Student: The target is the acyl-CoA binding protein from Morchella, with this sequence: MTSAEFDAAVTAVNSFKKMPSQDDALLFYAYFKTAKFGKPTDGRPGLFDMKGRYKYDAWAKAADELSPEEAQKKYIELYESKKADYEN
The starting minibinder is: SRVKRIIRRLIAKKEEILEEIKNLLDELERLGSPLAKKLREERDDIYRKVERVKRKFEAGENPEEVLTELEELMFDIMGNYNSVMEALKNQ

Predicted starting complex, target first:
């Protein structure tokens, strides 16, 4: 389902020495969920779970635009573009 | 092997970040922020989820499932950290 390169990128992002920005963290999340699970199968979280809704909306948007394979590539591209900012 | 070593490293990193967040929350509380209680409750919930994943790993659960749960938690930790930093910035 996922490539070795994608899996390596996921491990590297989880090992960043600096905390990614909120926007970058959300993109990593959305691409990860799309790459692993495709489109959301559950409904949008309820009104009392605003962080869940925020995460869901980002995932749903990415999955509308990208296949799982395309999301793997987007995750890797984001990692490569941002690693100098966060790796050290 | 290798995958189990990676999982141990990722759990340890998350525990380290959660400890850093705890220290930042102590500072936020000293400064009197009204957000400190809510953000600490969120941090503590994430901490309990990391502990649960750690127990699953130690019990020998499928490493791929453990890795997936750790990635799900990474976003939550990043969000909590960034929220605490934003609150500190606004003090």
């Amino acid at each position: 389902m996922t490539s070795a390169e994608f899996d390596a990128a996921v491990t590297a992002v989880n090992s960043f020495k600096k905390m990614p920005s909120q926007d970058d963290a959300l993109l990593f999340y959305a691409y990860f969920k799309t790459a692993k699970f495709g489109k959301p199968t559950d409904g949008r979280p309820g009104l009392f779970d605003m962080k869940g809704r925020y995460k869901y909306d980002a995932w749903a948007k990415a999955a509308d635009e990208l296949s799982p394979e395309e999301a793997q590539k987007k995750y890797i591209e984001l990692y490569e573009s941002k690693k100098a900012d966060y790796e050290n | 092997s290798r995958v189990k070593r990676i999982i141990r490293r990722l759990i340890a990193k998350k525990e380290e970040i959660l400890e850093e967040i705890k220290n930042l929350l102590d500072e936020l509380e000293r400064l009197g922020s009204p957000l400190a209680k809510k953000l600490r409750e969120e941090r503590d919930d994430i901490y309990r989820k990391v502990e649960r994943v750690k127990r699953k790993f130690e019990a020998g659960e499928n490493p791929e499932e453990v890795l997936t749960e750790l990635e799900e938690l990474m976003f939550d930790i990043m969000g909590n950290y960034n929220s605490v930093m934003e609150a500190l910035k606004n003090q």

Tutor: Every structure and outcome here is a prediction, and none rests on a binding measurement.

Student: What does E65K, in the binder's third helix, do?

Tutor: Predicted binding is essentially unchanged. Neither glutamate nor lysine keeps a steady contact with the target, so the reversed charge probably has nothing to act on. The starting design remains the parent, the design that each new edit is made on and compared with.

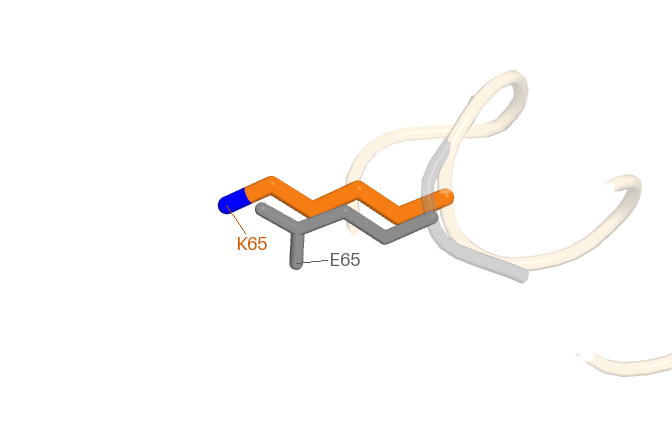
E65K, with the old side chain in gray and the new in orange; target residues, blue in these close-ups, are too distant to appear here. In every panel, a dashed line is a polar contact in that particular model; the description keeps to bonds found in a majority of the models.

Student: What about M78Q, further along that helix?

Tutor: This variant scores far above the parent and replaces it. Methionine lies against the target's loop residues M19 and P20 and the helical A25, and glutamine touches the same ones. It offers similar reach with a polar tip, but the contacts don't explain so large a gain.

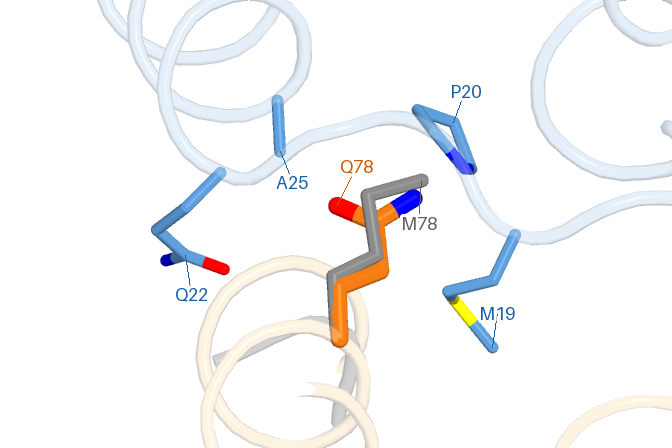
M78Q with target residues M19, P20, Q22 and A25.

Student: And Y81F, one turn later?

Tutor: The modelled interface deteriorates sharply, so Y81 stays. Both rings rest against the target's M19, and the only chemical difference is tyrosine's hydroxyl. That group seems to matter, although no hydrogen bond to the target accounts for it.

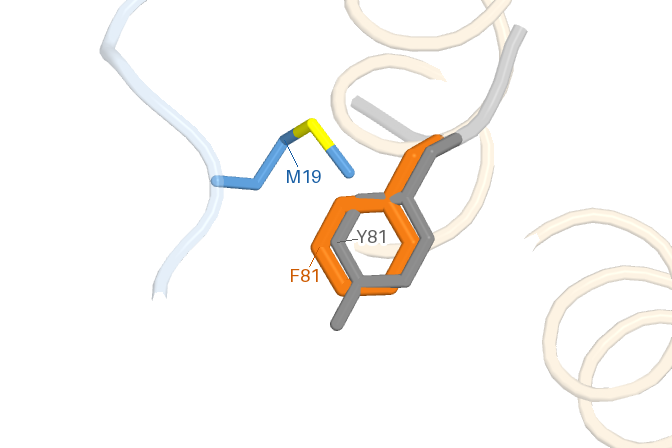
Y81F with target residue M19.

Student: How does S83D, late in helix 3, compare?

Tutor: It ranks about level with the parent and is not kept. The edit adds a negative charge, but in this variant aspartate, like serine, finds no lasting partner on the target.

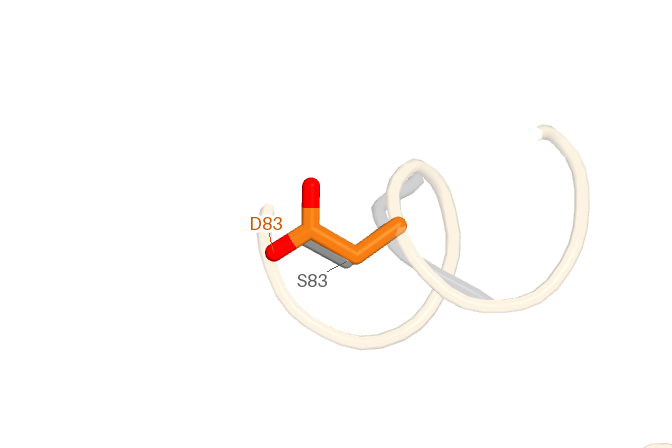
S83D, with no target residue near enough to draw.

Student: What happens with F75L, in the middle of helix 3?

Tutor: It is predicted to bind much worse, and F75 is retained. Phenylalanine sits among the target's A25, L26, Y29, Y54 and K55; leucine reaches all but Y54. Nearby, the binder's N82 loses its hydrogen bond to the backbone of target P20, while Q78 gains one. Leucine is hydrophobic too, so the likely lesson is that this site needs the size and flat face of a ring.

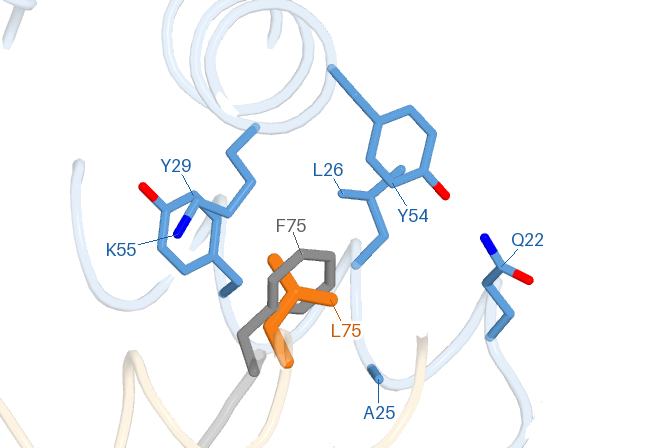
F75L with target residues Q22, A25, L26, Y29, Y54 and K55.

Student: And G79D, a turn further on?

Tutor: Predicted binding is improved, making this the new parent. Glycine only grazes the target's Q22. Aspartate hydrogen-bonds to Q22 and lies against the target's K51, forming a salt bridge. An acid plausibly suits this spot because both a hydrogen-bond donor and a positive charge are within reach.

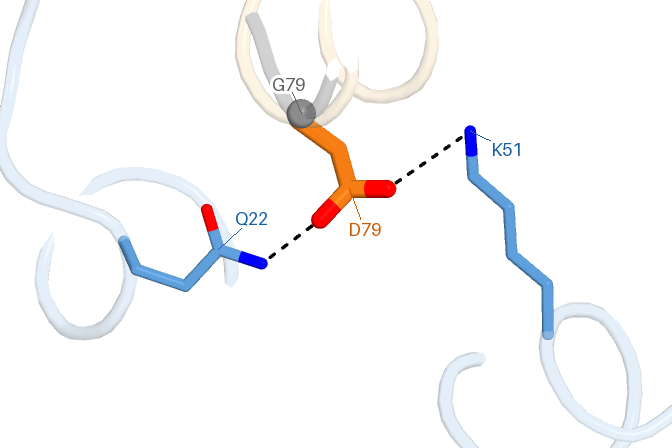
G79D with target residues Q22 and K51.

Student: Over in helix 1, what does K13P do?

Tutor: The variant ranks lower and is dropped. Lysine brushes the target's N14, F16 and K17, and proline just brushes S15 and F16. Other contacts shift, with the binder's F75 losing target Y29 and E71 losing target V10. Proline lacks the backbone NH that a helix relies on, so it may distort helix 1 and disturb how the binder sits.

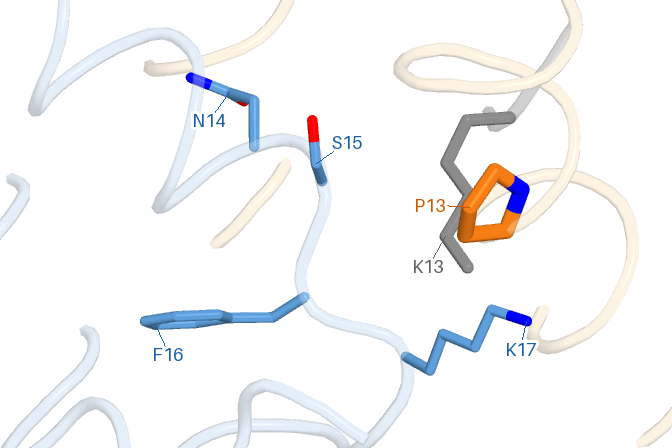
K13P with target residues N14, S15, F16 and K17.

Student: How do I6V in helix 1 and M74H in helix 3 fare together?

Tutor: The pair scores above the parent, and both edits are carried forward. Valine, like isoleucine, makes only glancing contact with the target's T11. Histidine takes methionine's place against the target's N14, where a polar ring could be a better neighbour for an amide. Still, the partners are the same, and neither edit can be credited alone.

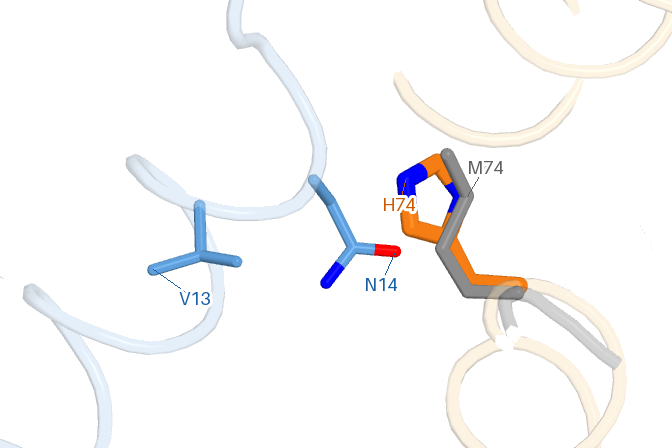
M74H with target residues V13 and N14.

Student: What about R48E, in helix 2?

Tutor: There is no real change in predicted binding, and the parent stands. Neither side chain engages the target steadily. The binder's E64 loses a salt bridge to target K36, and E72 no longer nestles against target K33, apparently at little cost.

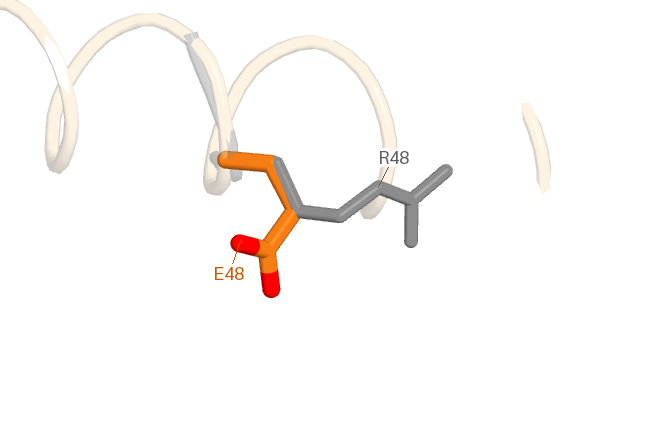
R48E, with no target residue close enough to show.

Student: And T68N with N82K, toward opposite ends of helix 3?

Tutor: Together they are predicted to bind worse, so neither is kept. Threonine touches the target's F32 and F37, whereas the more polar asparagine holds only F37. N82 hydrogen-bonds to the target's P20 backbone and Q22, while the longer lysine merely skims Q22. The binder's E72 gains bonds to target Y29 and K55, evidently without compensating. Either edit, or both, could be responsible.

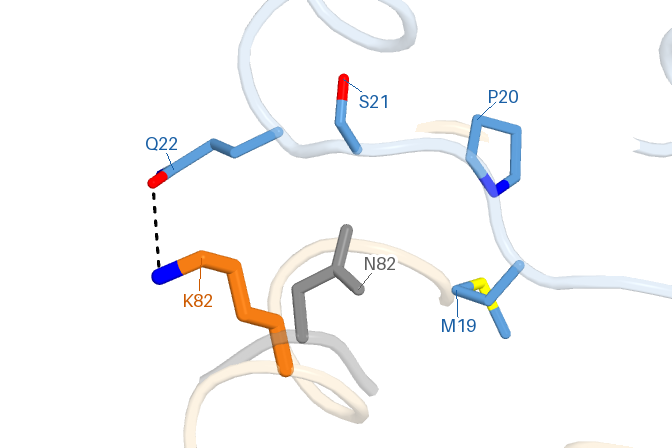
N82K with target residues M19, P20, S21 and Q22.

Student: What comes of combining E71Q and S83D, both in helix 3?

Tutor: The modelled interface improves, and this variant becomes the parent. Glutamine keeps glutamate's contacts with the target's V10 and F32 but gives up its hydrogen bond to N14; a neutral side chain may sit more comfortably beside those hydrophobic groups. D83 now forms a salt bridge with target K51, where serine had no steady partner, and the binder's T68 gains a hydrogen bond to target K36. S83D alone made no difference earlier, but on another parent, so the credit cannot go to E71Q alone.

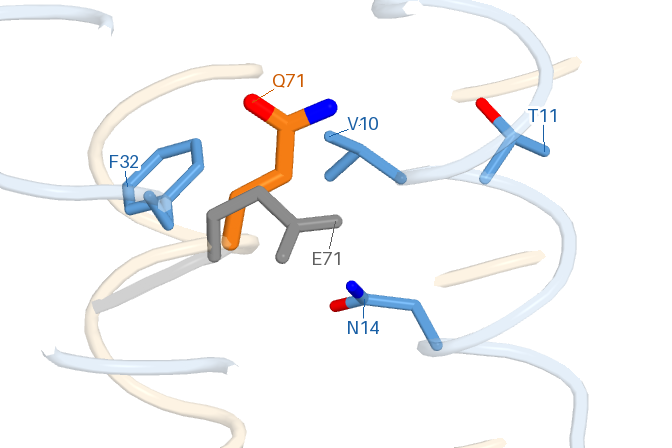
E71Q with target residues V10, T11, N14 and F32.

Student: And E72P, right next to Q71?

Tutor: Predicted binding is reduced, so E72 remains. Glutamate forms a salt bridge with the target's K33 and touches F37. Proline lies against Y29, F32 and K33 but has no charge to offer, and the binder's K13 loses its hydrogen bond to the backbone of target F16. The missing salt bridge and strain in helix 3 are both plausible causes.

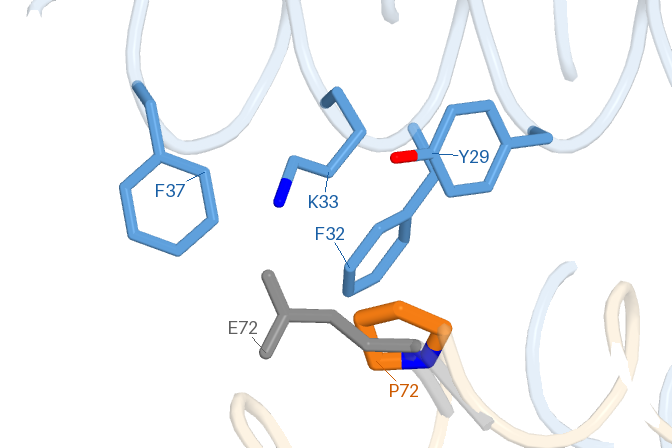
E72P with target residues Y29, F32, K33 and F37.

Student: What does K14Q, in helix 1, do?

Tutor: It ranks higher and is adopted as the parent. Lysine hydrogen-bonds to the target's N14, while glutamine has no steady target contact. However, the binder's H74 gains a hydrogen bond to the backbone of that same N14, so removing the lysine may let histidine settle there. That is tentative, since other links disappear, including the salt bridge from binder E42 to target K51 and the hydrogen bond from binder N82 to target Q22.

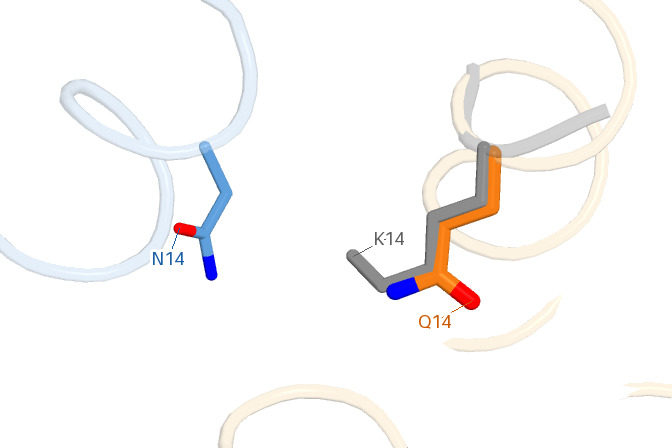
K14Q with target residue N14.

Student: Back in helix 3, how does Q78W compare?

Tutor: It scores about the same, and glutamine stays. In this parent, Q78 touches the target's M19 and A25. Tryptophan keeps A25 and trades M19 for V13 and P20. The site evidently has room for a large ring, but gains nothing overall from it.

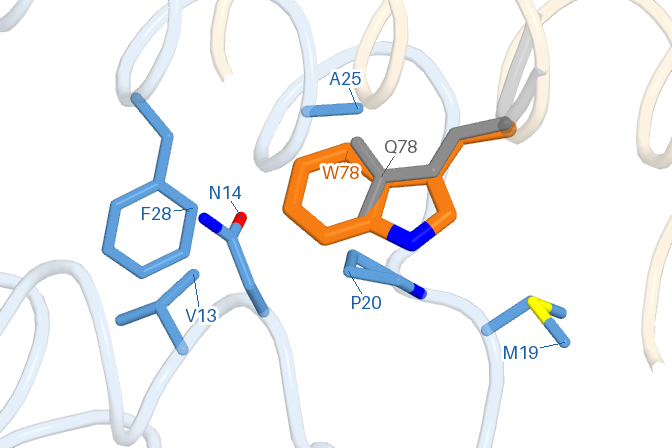
Q78W with target residues V13, N14, M19, P20, A25 and F28.

Student: And Q78H?

Tutor: That variant scores far below the parent and is discarded. Histidine touches the target's M19 and P20 but loses A25, which glutamine and tryptophan both reach. That loss may contribute, yet methionine also reached A25 and ranked far lower than glutamine. Neither size nor polarity alone explains this position.

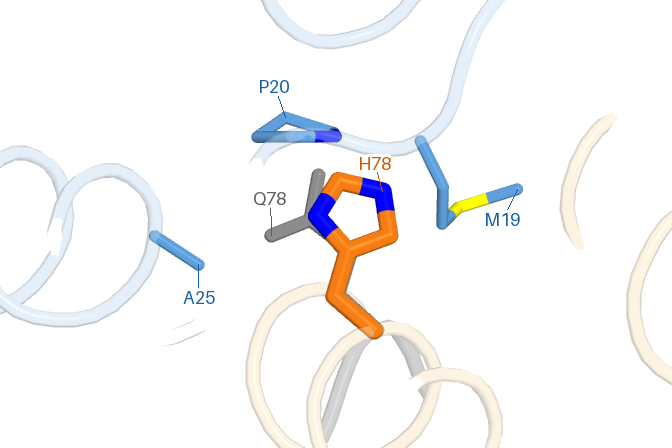
Q78H with target residues M19, P20 and A25.

Student: What about E42D, in helix 2?

Tutor: Predicted binding holds steady, and the parent is kept. Glutamate leans on the target's K51, and the shorter aspartate hardly reaches it. The contact seems dispensable, perhaps because the binder's D79 and D83 already pair with that lysine.

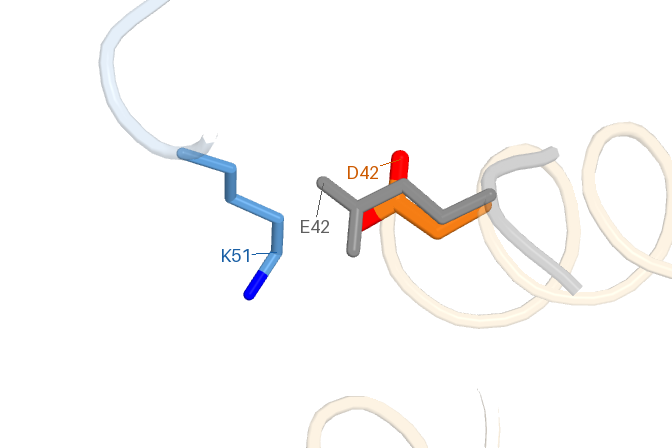
E42D with target residue K51.

Student: And E42N in helix 2 together with F75L in helix 3?

Tutor: The variant is predicted to bind far worse, and both edits are left behind. Asparagine loses glutamate's contact with the target's K51, and leucine again fails to reach Y54. The binder's H74 also loses its hydrogen bond to the backbone of target N14. F75L alone caused a large drop earlier, so it is the likelier cause, though E42N may contribute.

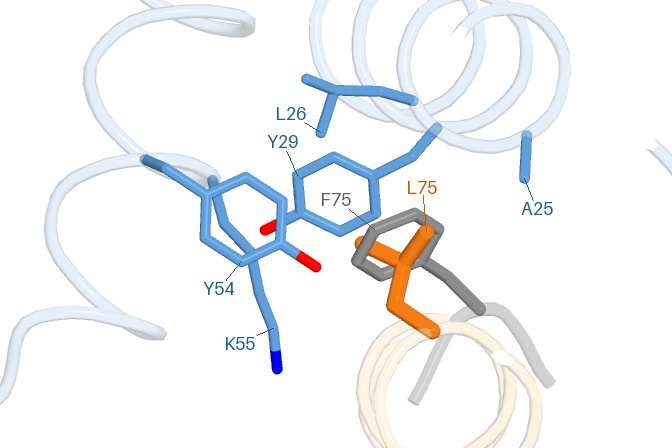
F75L with target residues A25, L26, Y29, Y54 and K55.

Student: Which design is best overall?

Tutor: The one carrying I6V, K14Q, E71Q, M74H, M78Q, G79D and S83D. It ranks far higher than the start, and its interface is predicted with confidence. Its sequence is: SRVKRVIRRLIAKQEEILEEIKNLLDELERLGSPLAKKLREERDDIYRKVERVKRKFEAGENPEEVLTELQELHFDIQDNYNDVMEALKNQ

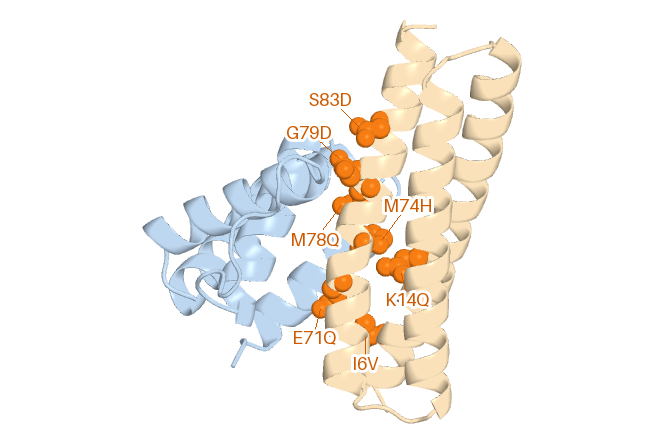
The final complex, with the target in pale blue, the binder in pale orange and side chains that differ from the start as orange spheres.

Student: So what does this target want from a binder?

Tutor: The predictions favor an interface carried mainly by helix 3. At its centre is the aromatic F75, against the target's A25, L26, Y29, Y54 and K55. Beside target M19, they favor tyrosine at 81 and glutamine at 78, where tryptophan is also tolerated.

Around this core, acids meet the target's lysines: binder E72 pairs with K33, D76 with K55, and D79 and D83 with K51. Of these, D79, which also hydrogen-bonds to target Q22 and Y54, has the clearest support. Uncharged polar residues complete the surface, with binder T68 at target K36 and F37, Q71 at V10 and F32, H74 at N14, and N82 at the P20 backbone, though these are only examined in paired edits. In helix 1, glutamine is preferred to lysine at 14.

The predictions argue against leucine at 75, phenylalanine at 81, histidine or methionine at 78, proline at 13 or 72, and T68N combined with N82K. Reversing charges away from the target, as at 48 and 65, offers no predicted gain.